# Nanobody edits against a Propionibacteriales acyl carrier protein

The target is an acyl carrier protein from Propionibacteriales.

Target sequence: MTGNSRQLIALLRAVARLALPAADQEAYLAGIGVGDLADELALDLEDAPQLGVQLGLTQAELDLLTTIDQHLEQMSGPGNEKLWRGPALHTDERWAEVRQLARQFLFLQGQ

Starting nanobody, numbered sequentially along the chain: QVQLQESGGGLVQAGGSLRLSCAASGNAISKYSIGWYRQAPGKEREFVAAITRFGILRYADSVKGRFTISRDNAKNTVYLQMNSLKPEDTAVYYCASLRGNYWGQGTQVTVSS

The predicted pose of the binder on its target:
Amino acid sequence: MTGNSRQLIALLRAVARLALPAADQEAYLAGIGVGDLADELALDLEDAPQLGVQLGLTQAELDLLTTIDQHLEQMSGPGNEKLWRGPALHTDERWAEVRQLARQFLFLQGQ
Amino acid sequence: QVQLQESGGGLVQAGGSLRLSCAASGNAISKYSIGWYRQAPGKEREFVAAITRFGILRYADSVKGRFTISRDNAKNTVYLQMNSLKPEDTAVYYCASLRGNYWGQGTQVTVSS
């Protein structure tokens, strides 16, 4: 498997985790031993827009990655600590928006 | 793409303090989740502390209450403030992205009794 193929697979897996229903996201977090610390869902998107350019993704795909990245950035910082815990995955519309964007990205990849 | 460079290591007596710096170049540090790891001779590298891109702080149990991680975006640097140092804190300290794609070269911390 080439380095670009490995990187693409890792990117797709990272986006897929963001696309999961909230209960499956919690099961994933529990399974890797981090309790309900939801920031783990987003850690694998490090450099995702830049990596997408290197991998030759379409502009529509790159726009979605950039939008996901911007949403996650806006969800960050002081005062937003509870947003990054398990209950917020079920209840906060910002997680629903990220999930919808992630699903759109995966739909484009499947075409 | 980011390059990371540690500084601030050295020799200190037990009970003393050091502040390590992890300076980034090539991109903004705020786009990355940064962790500190350490490796003593003959031991496995171990996690010490992290500040995620999202502002969430994490610490290994062995350092909670003694070490503080922080980030200064204007200086493009992540810091590890190490207080109440013990001989078992002796190690090479590395800063890295939490996914391990980018690593500094390490800085030696030696705590004498």

All structures and binding effects described here are predicted by computation, not measured.

## CDR2 and CDR3 at the acidic helices

Round 1 applies T52Q/R53Y to the starting nanobody, the first reference. In CDR2, T52 rests against target L43, and R53 forms salt bridges with target D69 and E73. The pair is expected to reduce affinity sharply. The model cannot place the variant reliably. Lost charge pairing is a plausible cause, but the edits cannot be separated.

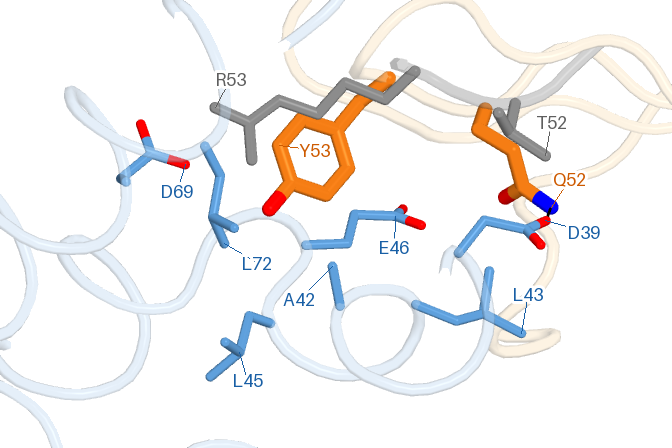
R53Y and T52Q near target L43, E46 and D69, with old side chains gray, new ones orange and target residues blue. Here and below, any dashes link polar atoms that lie close in one sampled model; some don't hold up in repeat predictions, and the text doesn't count them.

Round 2 tests S97R in CDR3, where serine only grazes target E46. By the model, this variant is more likely to bind, and it becomes the reference. R97 forms salt bridges with target E46 and D47, and binder S33 gains a hydrogen bond to E46. A long, positive side chain probably suits these adjacent carboxylates, which serine can scarcely reach.

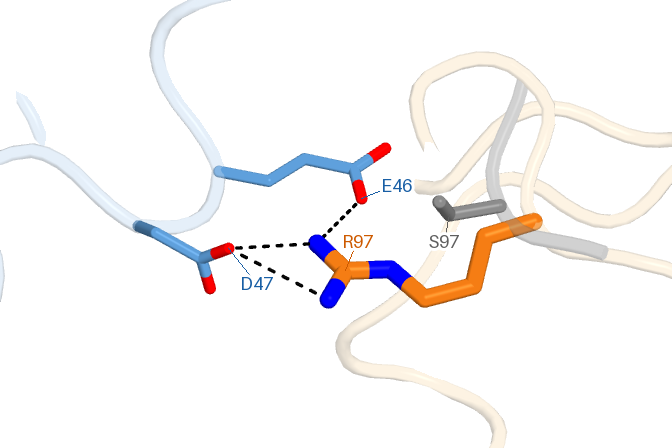
S97R beside target E46 and D47.

## Positions 33 and 52 and their neighbors

Round 3 makes T52Y, replacing a threonine that in the new reference hydrogen-bonds to target D39 and contacts L43. A large reduction in affinity is expected. Y52 lies against target D39, E40 and L43 and hydrogen-bonds to E40. However, binder F54 and R58 lose their contacts with D39, and I56 loses target W84. In this setting, the ring appears to cost its neighbors more than it contributes.

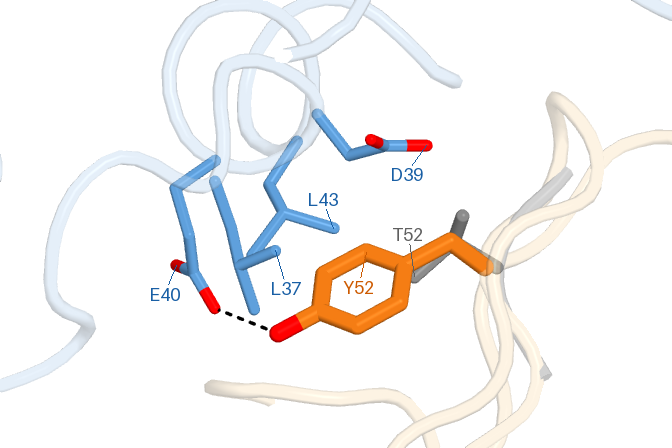
T52Y among target L37, D39, E40 and L43.

Round 4 combines S33G/T52N. S33, in CDR1, hydrogen-bonds to target E46, while T52 engages D39 and L43. The model rates the variant far less likely to bind and finds no dependable pose. Glycine lacks the serine hydroxyl and asparagine the threonine methyl, and either loss could matter.

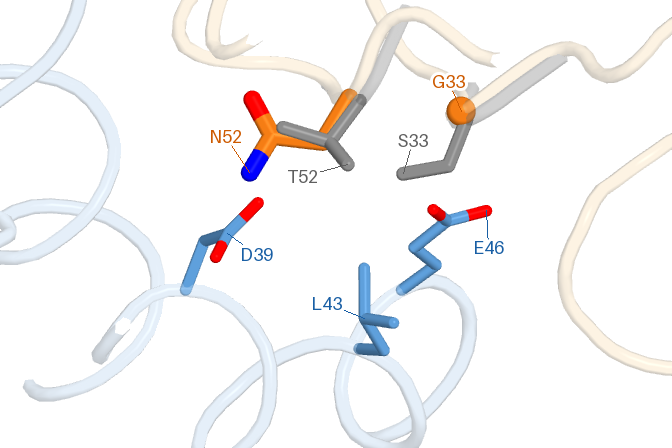
S33G and T52N laid onto the earlier design's pose, near target D39, L43 and E46.

In round 5, K31D/T52W/R97I alters a CDR1 lysine that brushes target E46, the threonine at D39 and L43, and the arginine bridging E46 and D47. Affinity is expected to fall steeply. The pose is uncertain, but removing positive charge and adding negative charge should be unfavorable at this acidic surface. The bulk of tryptophan may contribute.

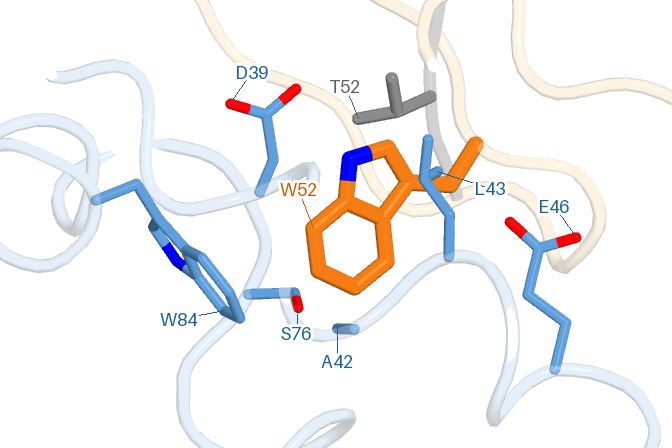
T52W near target D39, A42, L43 and W84.

Round 6 tests R53Y/F54L. R53 pairs with target D69 and E73, and the F54 ring sits among target D39, A42, L72, S76 and W84. This variant is much less likely to bind, by the model. No reliable complex emerges. Tyrosine cannot form the salt bridges, and leucine may fill the ring's site poorly.

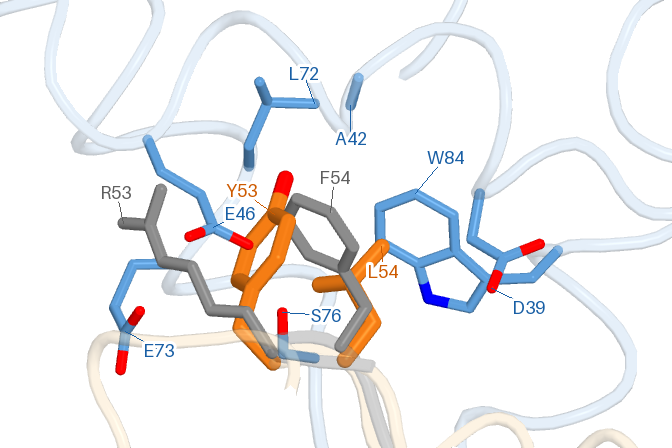
F54L and R53Y laid onto the earlier design's pose, near target A42, L72, E73 and W84.

Round 7 changes only the serine that hydrogen-bonds to target E46, with S33R. The edit is expected to reduce affinity greatly. The model gives no trustworthy placement. Since arginine's charge should suit E46, its size or the missing hydroxyl is the likelier problem.

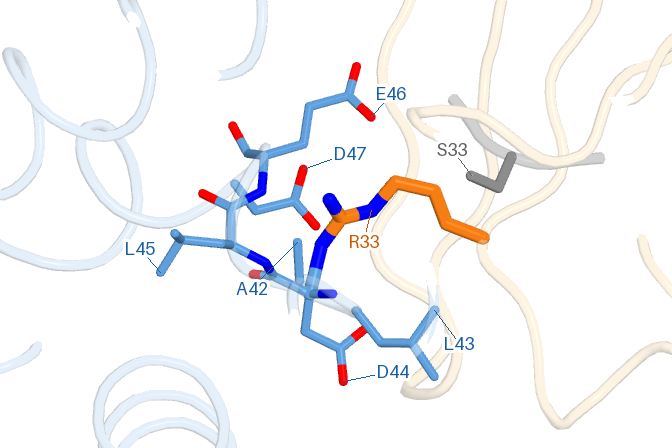
S33R near target L43, D44, E46 and D47.

## The E46 region and the site around W84

Round 8 introduces Y32D/F54Y/R99N. Y32, in CDR1, lightly touches target E46 and D47, and F54 lies by L72 and W84. R99, in CDR3, contacts target L43 and forms salt bridges with E40 and D44. Binding becomes far less likely, by the model. D32 puts negative charge near E46, N99 only skims L43 and D44, and Y54 keeps most of the ring's contacts. Repulsion may contribute, and a new salt bridge from binder K31 to target E73 evidently does not compensate.

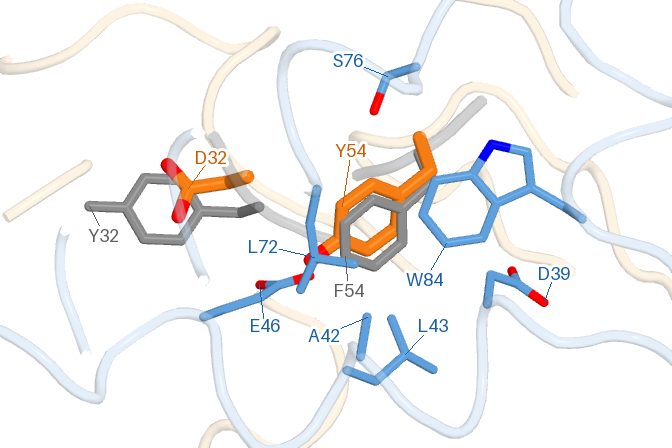
F54Y and Y32D with target E46, L72, S76 and W84.

Round 9 pairs S33D/F54Y, changing the serine at target E46 and the ring beside W84. Expected affinity drops markedly. D33 keeps a backbone hydrogen bond to E46 but brings a like charge close to it, while Y54 retains the phenylalanine's partners. Repulsion is the more visible explanation, although a cost from the tyrosine hydroxyl cannot be excluded.

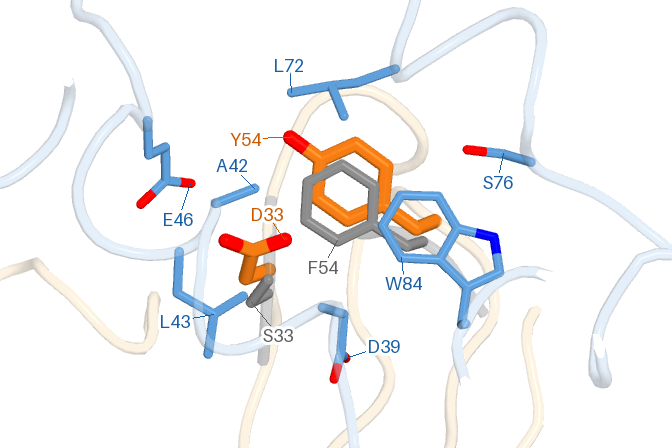
F54Y and S33D with target A42, E46, L72 and W84.

## The D39 and E40 region

Round 10 applies A28S/T52Y/I56M. Binder A28, in CDR1, has no persistent target contact. T52 engages target D39 and L43, and I56, in CDR2, lies against D39 and W84. The combination is expected to enhance affinity and becomes the reference.

S28 stays clear of the target, and Y52 hydrogen-bonds to E40. M56 spreads across target L37, D39, E81, W84 and R85, with a backbone hydrogen bond to D39. As in round 3, F54 and R58 lose D39, but position 56 now keeps W84. Flexible methionine may accommodate the tyrosine better than branched isoleucine does, though no variant isolates its effect.

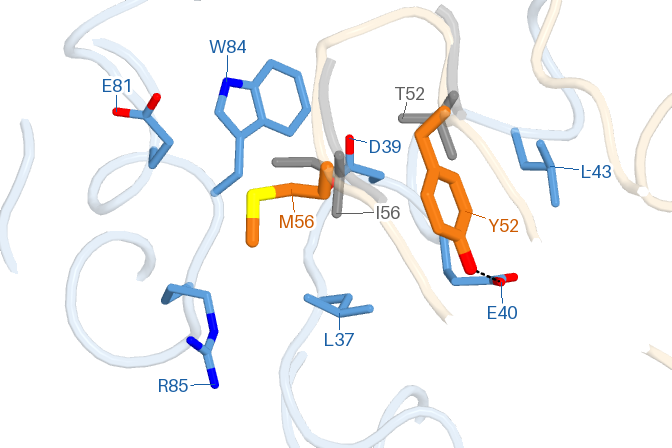
I56M and T52Y with target L37, D39, E40, E81, W84 and R85.

Round 11 makes R99T/N101V in CDR3. R99 forms salt bridges with target E40 and D44, contacts L43 and hydrogen-bonds to target Y28, but also lies near the positive target R17. N101 has no lasting contact. The model finds the variant more likely to bind, so both edits enter the reference. T99 keeps only the L43 contact, and V101 makes none. Relief of repulsion from R17 may outweigh the lost salt bridges, but an indirect effect of V101 is also possible.

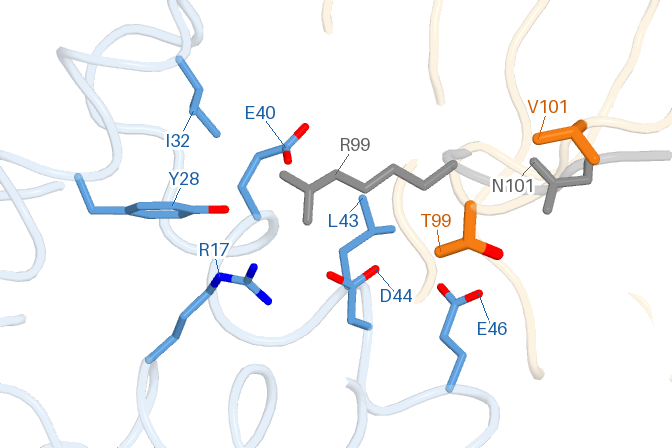
R99T and N101V with target R17, Y28, E40, L43 and D44.

## CDR1 beside E46

Round 12 tests Y32E, replacing a tyrosine in marginal contact with target E46 and D47. The edit is expected to reduce affinity. E32 places a carboxylate near E46, as D32 does in round 8. Because this edit stands alone, it gives firmer support to the inference that negative charge is unfavorable here.

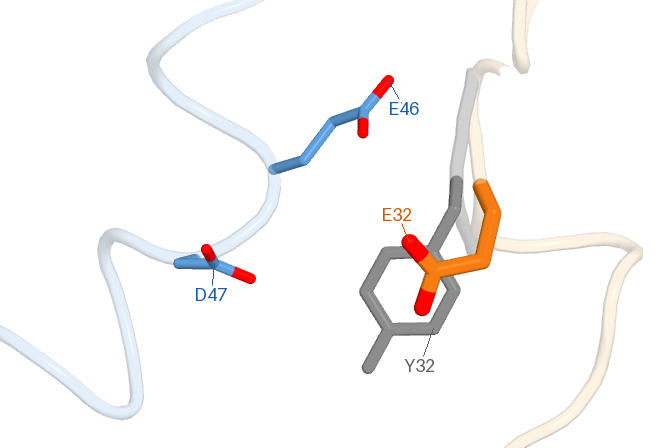
Y32E beside target E46 and D47.

## The CDR2 loop and its surroundings

Round 13 introduces Y52I/F54R/G55P. Y52 hydrogen-bonds to target E40, F54 contacts A42, L72, E73, S76 and W84, and G55 grazes D39. By the model, the result is much less likely to bind. Its position on the target is unresolved. Both aromatic rings are gone, and proline may impose a backbone shape that the loop cannot accept.

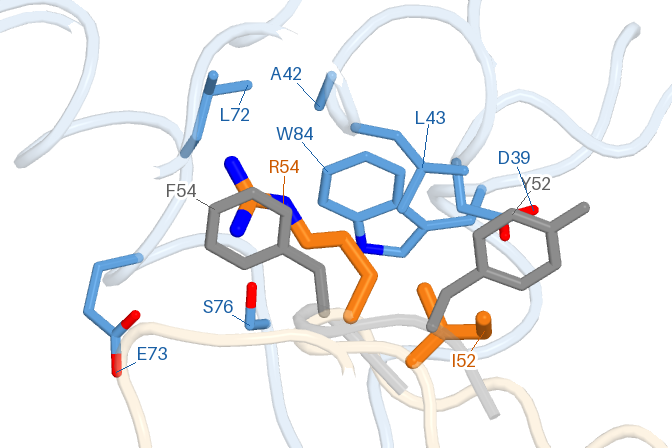
F54R and Y52I near target D39, L43, L72 and W84.

Round 14 tests Y52H/G55H/R58L. Y52 and G55 lie by target D39, and R58 contacts V34 and L37. Both Y52 and R58 bond to target E40. A large loss of affinity is expected. H52 keeps the E40 hydrogen bond, H55 brushes target S76 and G77, and L58 retains only L37. Binder M56 also loses target E81. The missing salt bridge and reduced packing probably both matter.

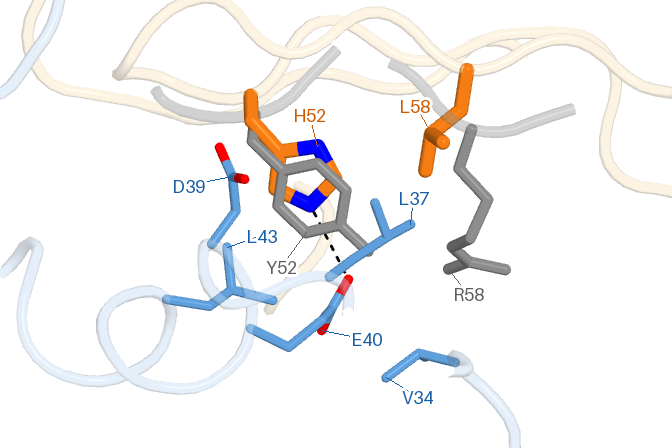
Y52H and R58L with target V34, L37, D39 and E40.

In round 15, S33L/G55N/L57P changes the serine bonded to target E46, along with CDR2 residues that lightly touch target D39 and L37. The model makes binding far less likely. The pose shifts, with L33 against D39 and L43, and N55 and P57 without stable contacts. Binder R53 trades target D69 and E73 for D39, and F54 loses A42. Extra bulk at 33 or a distorted CDR2 could drive this rearrangement.

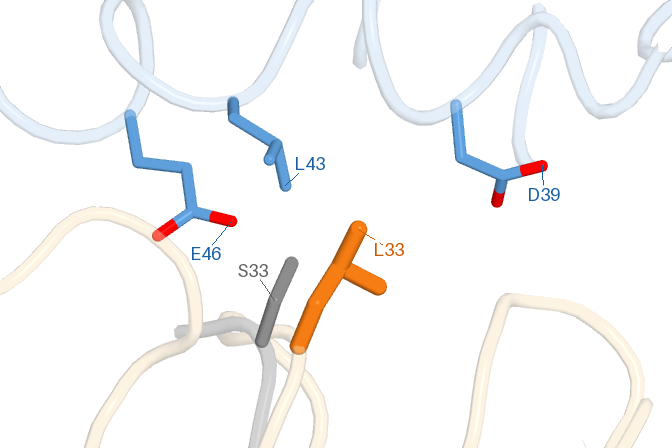
S33L with target D39, L43 and E46.

Round 16 applies Y52F/F54R/M56N to the residues at target E40, the L72 site, and the surface from L37 to R85, respectively. These edits are expected to reduce affinity severely. No credible pose is found. Phenylalanine cannot reproduce the tyrosine's hydrogen bond, and arginine and asparagine probably suit the nonpolar surfaces around W84 poorly.

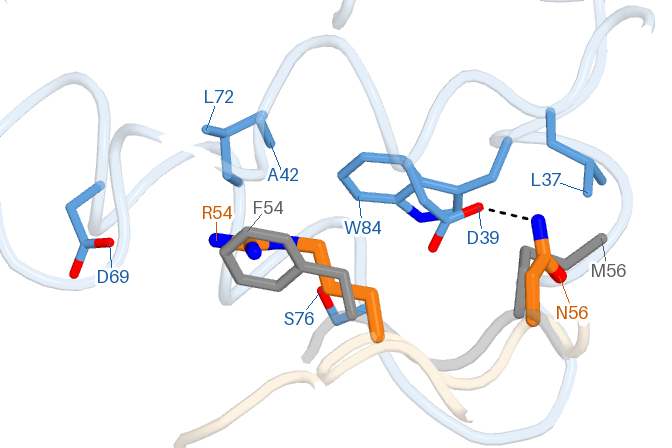
F54R and M56N near target L37, D39, L72 and W84.

Round 17 combines F54M/L57I, altering the ring among target A42, L72, E73, S76 and W84 and a leucine that skims L37. The variant is far less likely to bind, by the model. M54 keeps L72, S76 and W84 but loses A42 and E73, and binder R53 loses its E73 salt bridge. I57 behaves much like leucine, which suggests, without isolating it, that the ring's shape matters beyond its hydrophobicity.

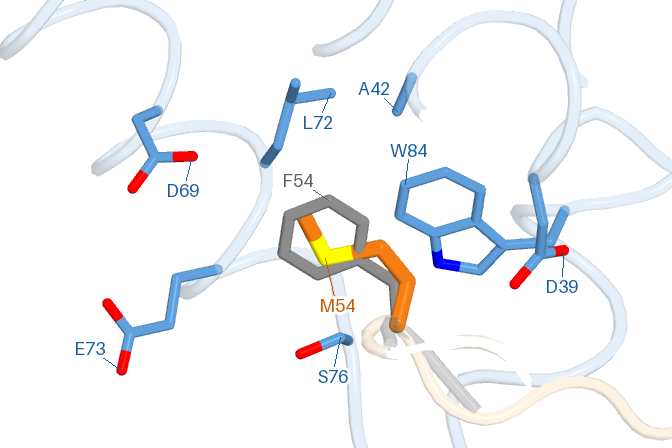
F54M with target A42, L72, E73, S76 and W84.

## What the predictions favor

The best design is the round 11 reference, carrying A28S/T52Y/I56M/S97R/R99T/N101V. Its interface is modelled with confidence, and it is expected to have much higher affinity than the starting nanobody.

Final sequence: QVQLQESGGGLVQAGGSLRLSCAASGNSISKYSIGWYRQAPGKEREFVAAIYRFGMLRYADSVKGRFTISRDNAKNTVYLQMNSLKPEDTAVYYCARLTGVYWGQGTQVTVSS

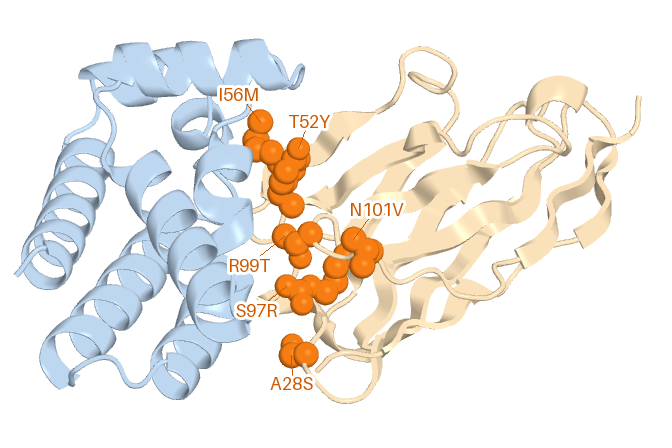
The final complex, with the target pale blue, the binder pale orange and side chains that differ from the start as orange spheres.

The predictions favor well-placed positive charge against this acidic target. Binder R97 pairs with target E46 and D47, R53 with D69 and E73, and R58 with E40. Only R97 is supported by a single edit. Arginine does not suit every site: position 33 favors a small serine that hydrogen-bonds to E46, and position 99, near target R17, accepts neutral threonine, which joins binder L98 against target L43.

CDR2 supplies most of the packing. The favored arrangement has phenylalanine at 54 against target A42, L72 and W84, methionine at 56 across L37, W84 and R85, and tyrosine at 52 bonded to E40. The evidence for keeping F54 comes entirely from combined edits.

The predictions argue against acidic residues at binder positions 32 and 33, bulky side chains at 33, replacing R53 or F54, and introducing Y52 on its own while I56 remains.